The target is UPF0346 protein STER_0477 from Streptococcus thermophilus.

Target sequence: MRKSFYTWLMAQRNPKSNEPVAILADLAFEDSTFPKHTDDFEEVSRYLEDHASFSFNLGQFDQIWEDYLAH

Starting nanobody (VHH), numbered sequentially along the chain: QVQLVESGGGSVQAGGSLRLSCAASGSVSSIKIMGWFRQAPGKEREGVAALIVNSDFTYYADSVKGRFTVSLDNAKNTVYLQMNSLKPEDTALYYCAAGLRLSFRLGRVEEYDYWGQGTQVTVSA

A model of the two together, with the target as the first chain:
């Protein structure tokens, strides 16, 4: 069974990095309501659309998700 | 501990521009988010624009999108709000705010730990 996106994302945390994946990882770490048990792109995408007040670059998120699938 | 000092407020006619500055001092390395809020007479304080430090992630209220730009000069620990095409409804006391934790919800007052005293912006018709 594939790791959840959250579990994979937490391994990408890097306090010295300004890369989008590292920032998203720290955002998710600080958010107690972030979905932690899903591997579904649409579930995570809907969460971000509904809960983030800033515009998330769709290309950046798509790239992060592709990296998740490739591991 | 963080201190925030706003400047750049004033009076302009509709269509004009102003640039607000907010200098942060103290434990500035602890700051994760910075933002601008405003409060007009008889209204609640509302988020205007905000950013996550060291990123391209920004927030703008719908009422200011395309007219206002928030930016950060890390070397000076100073956040700016460039306000263009100003309207009378932009008249308000503008506050700078800093938060110590990352948040997806950059426009919410509850996410910010430190506040400046505010700078008045007045836009005449």
């Amino acid at each position: 069974m594939r790791k959840s996106f959250y579990t994979w994302l937490m391994a990408q945390r890097n306090p010295k990095s300004n890369e989008p994946v590292a920032i998203l990882a720290d955002l998710a770490f600080e958010d107690s309501t972030f979905p932690k048990h899903t591997d579904d792109f649409e579930e995570v995408s809907r969460y971000l659309e509904d809960h983030a007040s800033f515009s998330f670059n769709l290309g950046q998120f798509d790239q992060i998700w592709e990296d998740y699938l490739a591991h | 501990q963080v201190q925030l000092v706003e400047s750049g407020g004033g009076s302009v006619q509709a269509g004009g521009s102003l640039r607000l500055s907010c200098a942060a001092s103290g434990s500035v390395s602890s700051i994760k988010i910075m933002g601008w809020f405003r409060q007009a007479p008889g209204k609640e304080r509302e988020g205007v624009a905000a950013l996550i430090v060291n990123s391209d992630f920004t927030y703008y209220a719908d009422s200011v999108k395309g007219r206002f730009t928030v930016s950060l000069d890390n070397a000076k620990n100073t956040v700016y709000l460039q306000m263009n095409s100003l309207k009378p409804e932009d008249t308000a006391l503008y506050y700078c705010a800093a938060g110590l934790r990352l948040s997806f919800r950059l426009g919410r007052v509850e996410e910010y730990d430190y506040w400046g005293q505010g700078t008045q912006v007045t836009v005449s018709a």

All structures and binding outcomes described here are computational predictions, not measurements.

## Mutant 1

N54F+S55N in the binder's CDR2, combined with F104L in CDR3, underperforms the starting design in silico. Neither sequence settles into a reliable binding position, so contacts cannot explain the difference. The starting design is kept.

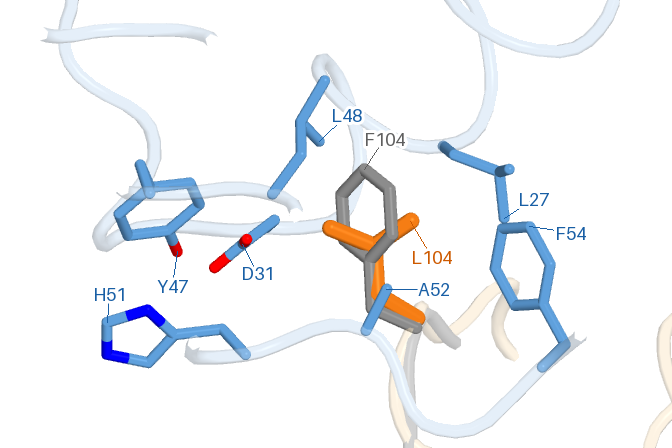
F104L near target L27, L48 and F54, with the old side chain in gray, the new one in orange and target residues in blue. In every panel, a dashed line is a polar contact in that particular model; some don't hold up in repeat predictions, and the text doesn't count them.

## Mutant 2

The CDR2 swap F57W outperforms the starting design in silico and is carried forward. A defined complex now appears, with W57 lying against target I23, L27 and F54 and hydrogen bonding to target Q60. Tryptophan probably suits this mixed site because it offers a broader nonpolar face than phenylalanine, plus a ring NH that can donate a hydrogen bond.

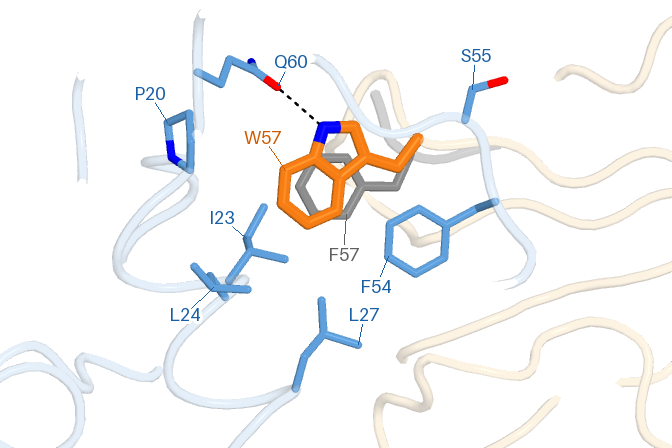
F57W with target I23, L27, F54 and Q60.

## Mutant 3

N54G+F104R+L106A underperforms the best design so far by a wide margin, and the predicted placement becomes uncertain. Binder N54 had rested on target N18 and L106 on target F54, while F104 filled a largely hydrophobic pocket lined by target L24, L27, A28, D31, F34, L48, A52 and F54. Burying charged arginine there is plausibly costly, but the other swaps also strip away contact surface.

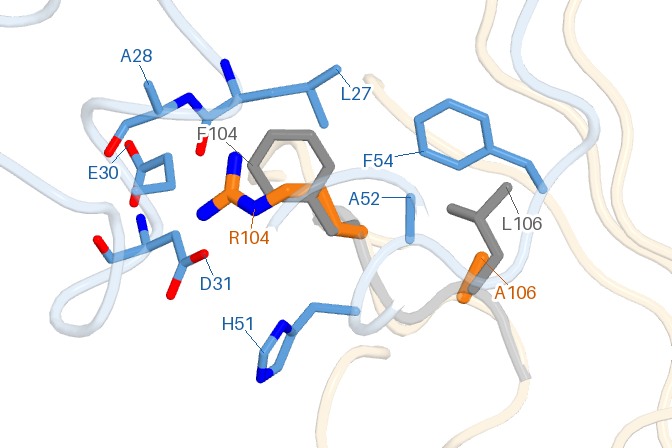
F104R and L106A laid onto the earlier design's pose, with target L27, D31, A52 and F54.

## Mutant 4

With V28T+W57F+E111V, the binder underperforms in silico and loses its defined placement. Binder V28 in CDR1 and E111 in CDR3 had no consistent target contacts. The likeliest cause is therefore the return to phenylalanine at 57, which cannot supply the hydrogen bond to target Q60.

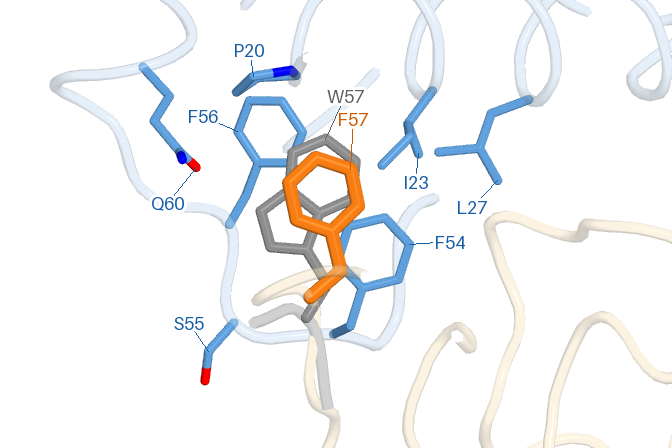
W57F with target I23, L27, F54 and Q60.

## Mutant 5

W57Y+R105K underperforms heavily, with no dependable complex predicted. In CDR3, R105 had formed a salt bridge with target D31, hydrogen bonded to target T33 and Y47, and leaned on target H51. Lysine keeps the charge but has fewer hydrogen-bond donors, and tyrosine covers less surface than tryptophan. Either change could be responsible.

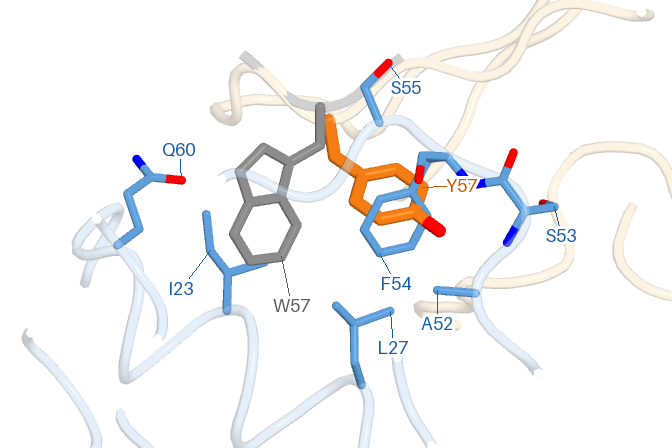
W57Y laid onto the earlier design's pose, with target I23, L27, F54 and Q60.

## Mutant 6

N54H outperforms the best design so far in silico and replaces it. Old and new side chains both rest against N18 in a target loop. Histidine's flat, polar ring may fit that residue better, although no new contact accounts for the gain.

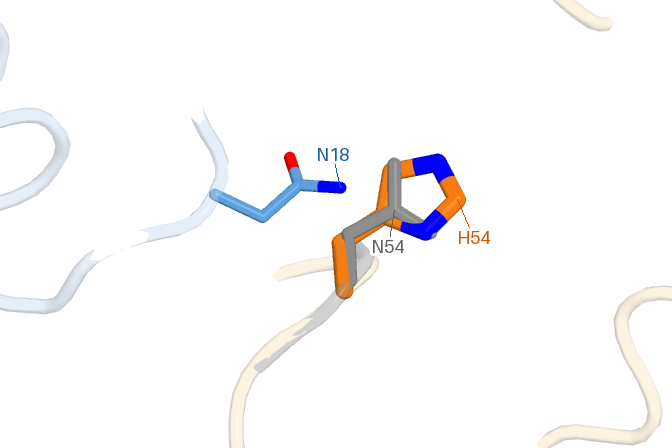
N54H beside target N18.

## Mutant 7

I33M+S55T+T58L also outperforms in silico, and all three swaps are kept. Binder S55 only grazed target I23, whereas threonine, with its extra methyl group, sits against it. Binder W57 now reaches target P20 too. At binder position 58, a backbone hydrogen bond to target S55 gives way to slight contact with target F54 and S55, while position 33 in CDR1 still makes no lasting contact. Better coverage of the helix carrying P20 and I23 may explain the gain, but no swap is isolated.

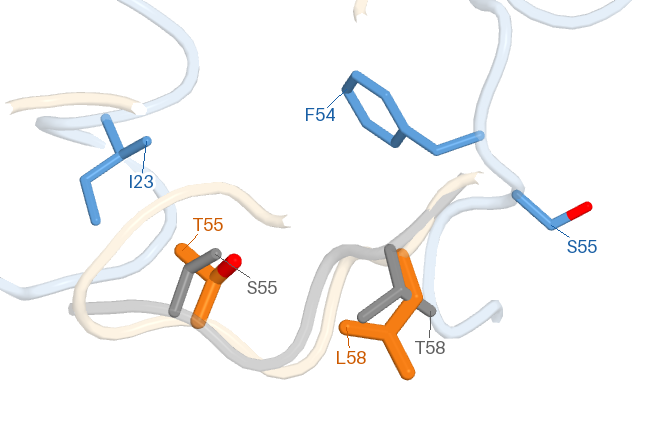
T58L and S55T with target I23, F54 and S55.

## Mutant 8

The CDR3 swap S103L strongly underperforms the best design so far in silico. Like serine, leucine only brushes target L27 and F54. Its neighbors suffer, however: binder F104 loses target A28, and R105 loses its salt bridge to target D31. The added bulk may shift the loop without contributing useful contact.

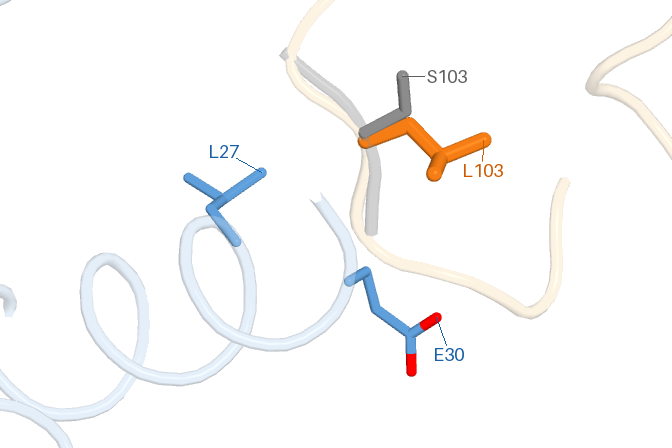
S103L near target L27 and E30.

## Mutant 9

For D56H+L58Y+F104V, the prediction is marked underperformance and an unresolved binding position. Binder D56 had only skimmed target N57 and Q60, and L58 was similarly peripheral. Suspicion falls mainly on F104V, since valine is probably too short to fill the pocket, though the CDR2 swaps may contribute.

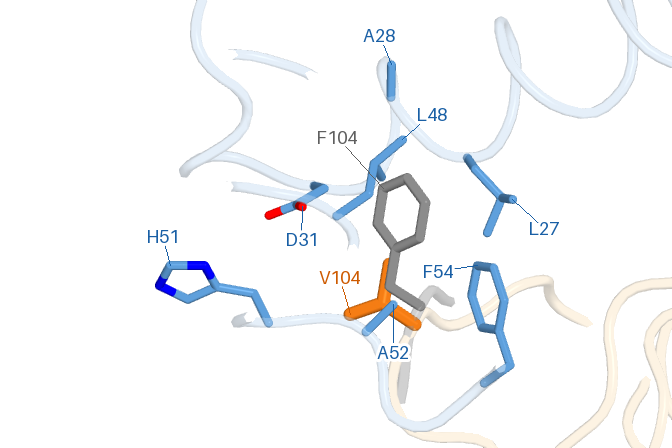
F104V with target L27, A28, L48, A52 and F54.

## Mutant 10

V28I performs about level with the best design so far in silico and is not adopted. Neither side chain at this CDR1 position engages the target consistently, which fits the neutral result.

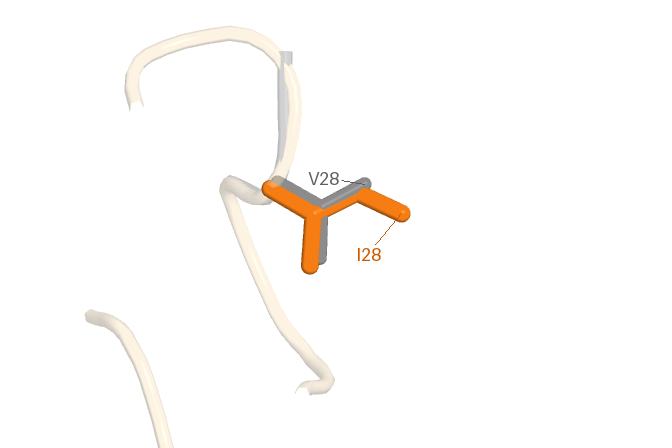
V28I, with no target residue close enough to be drawn.

## Mutant 11

F104D underperforms sharply in silico. Aspartate retains the backbone hydrogen bonds to target S53 and contact with target A52 and F54, but gives up the rest of the pocket and brings a negative charge near target D31. Binder D56 gains contacts with target N57 and Q60, while I52 loses target L27 and W57 loses target P20 and I23. This single swap suggests that backbone bonding cannot compensate for an underfilled pocket and charge repulsion.

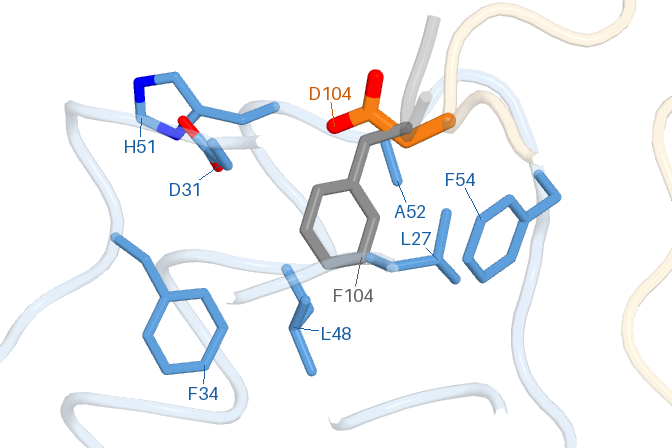
D104 replacing F104, with target L27, D31, A52 and F54.

## Mutant 12

W57F+E111N falls far short of the best design so far in silico. Phenylalanine still meets target I23, F54 and F56, but loses target P20 and L27 and the hydrogen bond to Q60. Binder position 111 has no regular target contact before or after, so the smaller ring at 57 is the more likely cause.

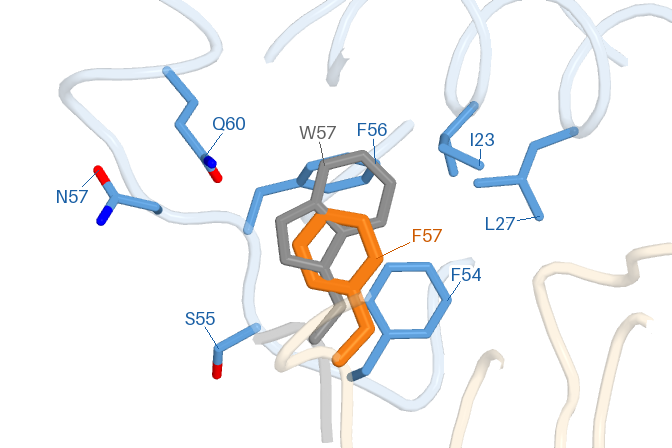
W57F with target I23, L27, F54, F56 and Q60.

## Mutant 13

G107H+E111N outperforms in silico and becomes the best design so far. In CDR3, glycine made only glancing contact with target S53, whereas histidine lies against it, a plausible source of the gain. N111 remains uninvolved, and its separate effect is unknown. The improvement comes despite loss of the salt bridge between binder R105 and target D31, so that bridge appears dispensable here.

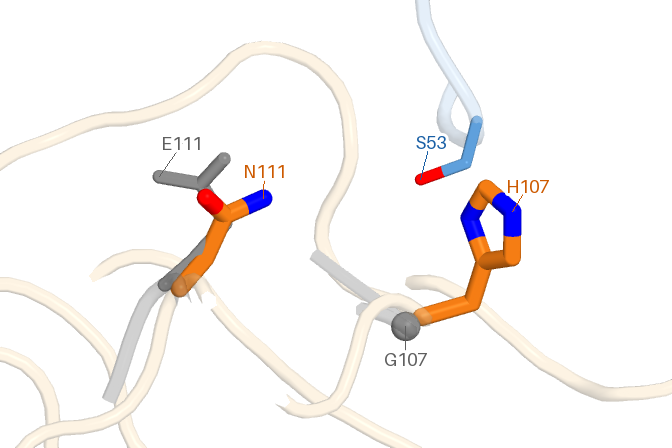
G107H and E111N, with target S53.

## Mutant 14

On its own, F104L underperforms substantially in silico. Leucine keeps the backbone bonds to target S53 and touches target L27, D31, A52 and F54, but misses L24, A28, F34 and L48. Binder I52 also loses target L27, and L102 loses target D26. New contacts from binder L58 and Y59 to target S55 and F54, respectively, do not compensate. Hydrophobicity alone seems insufficient without the aromatic ring's reach.

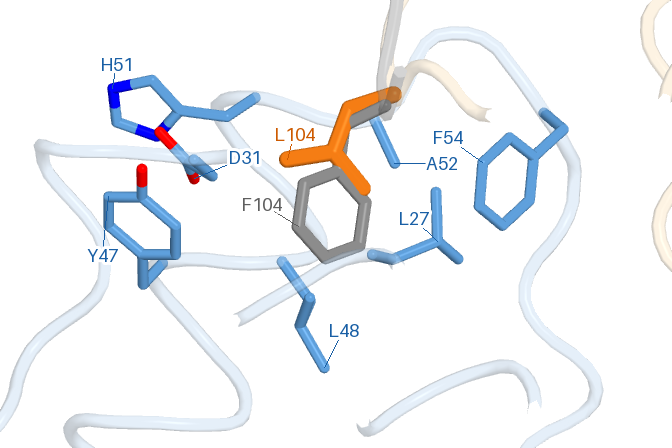
F104L with target L27, L48, A52 and F54.

## Mutant 15

The CDR2 pair T55I+Y59V leads to severe underperformance in silico. Isoleucine keeps target I23 and adds P20, while valine keeps target S53 and adds F54. These contacts do not explain the decline. Both swaps remove a hydroxyl group and Y59V removes a ring, but their effects cannot be separated.

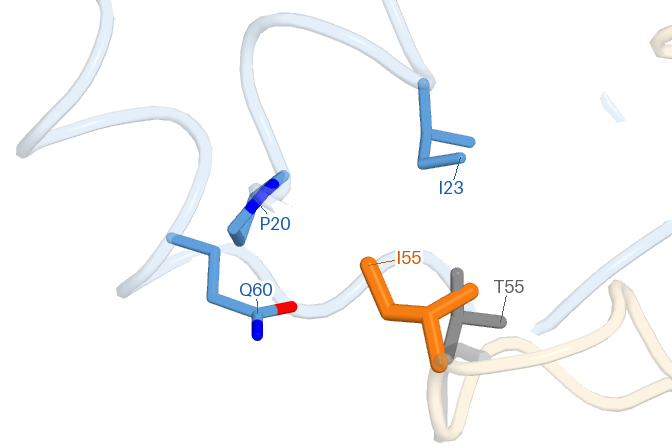
T55I with target P20, I23 and Q60.

## Mutant 16

F104K+L106I greatly underperforms in silico, leaving the binder's placement uncertain. Lysine offers a flexible, charged chain to the pocket that phenylalanine filled, probably a poor match. Branching near the backbone at 106 could also disturb the contact with target F54 and the backbone hydrogen bond to target S53.

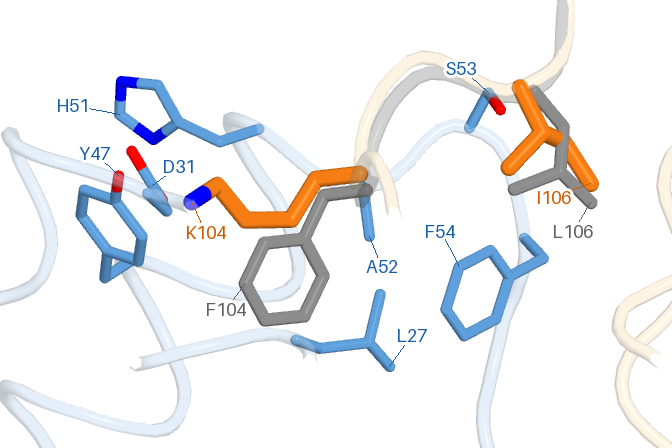
F104K and L106I laid onto the earlier design's pose, with target L27, D31, S53 and F54.

## What the predictions favor

The best design overall is mutant 13, carrying I33M+N54H+S55T+F57W+T58L+G107H+E111N. It far outperforms the starting design in silico, and its interface is predicted with confidence.

Final sequence: QVQLVESGGGSVQAGGSLRLSCAASGSVSSIKMMGWFRQAPGKEREGVAALIVHTDWLYYADSVKGRFTVSLDNAKNTVYLQMNSLKPEDTALYYCAAGLRLSFRLHRVENYDYWGQGTQVTVSA

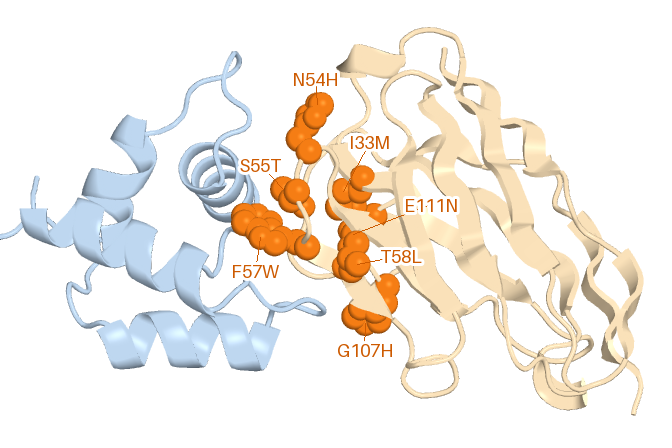
The final complex, with the target in pale blue, the binder in pale orange and side chains that differ from the start as orange spheres.

The predictions favor two aromatic anchors on the binder. F104 fills the pocket around target L24, L27, F34, L48 and F54 while its backbone bonds to target S53. W57 covers target P20, I23, L27, F54 and F56 and hydrogen bonds to target Q60.

Around these anchors, the favored design places hydrophobic I52, L102 and L106 against target L27 or F54, and threonine at 55 against target I23. Polar rings meet polar target residues: H54 at N18, and Y59 and H107 at S53. Binder R101 and R105 rest on target E30 and H51, respectively.

The predictions argue against smaller or charged side chains at binder position 104, smaller rings at 57, leucine in place of the small S103, and the combination T55I+Y59V.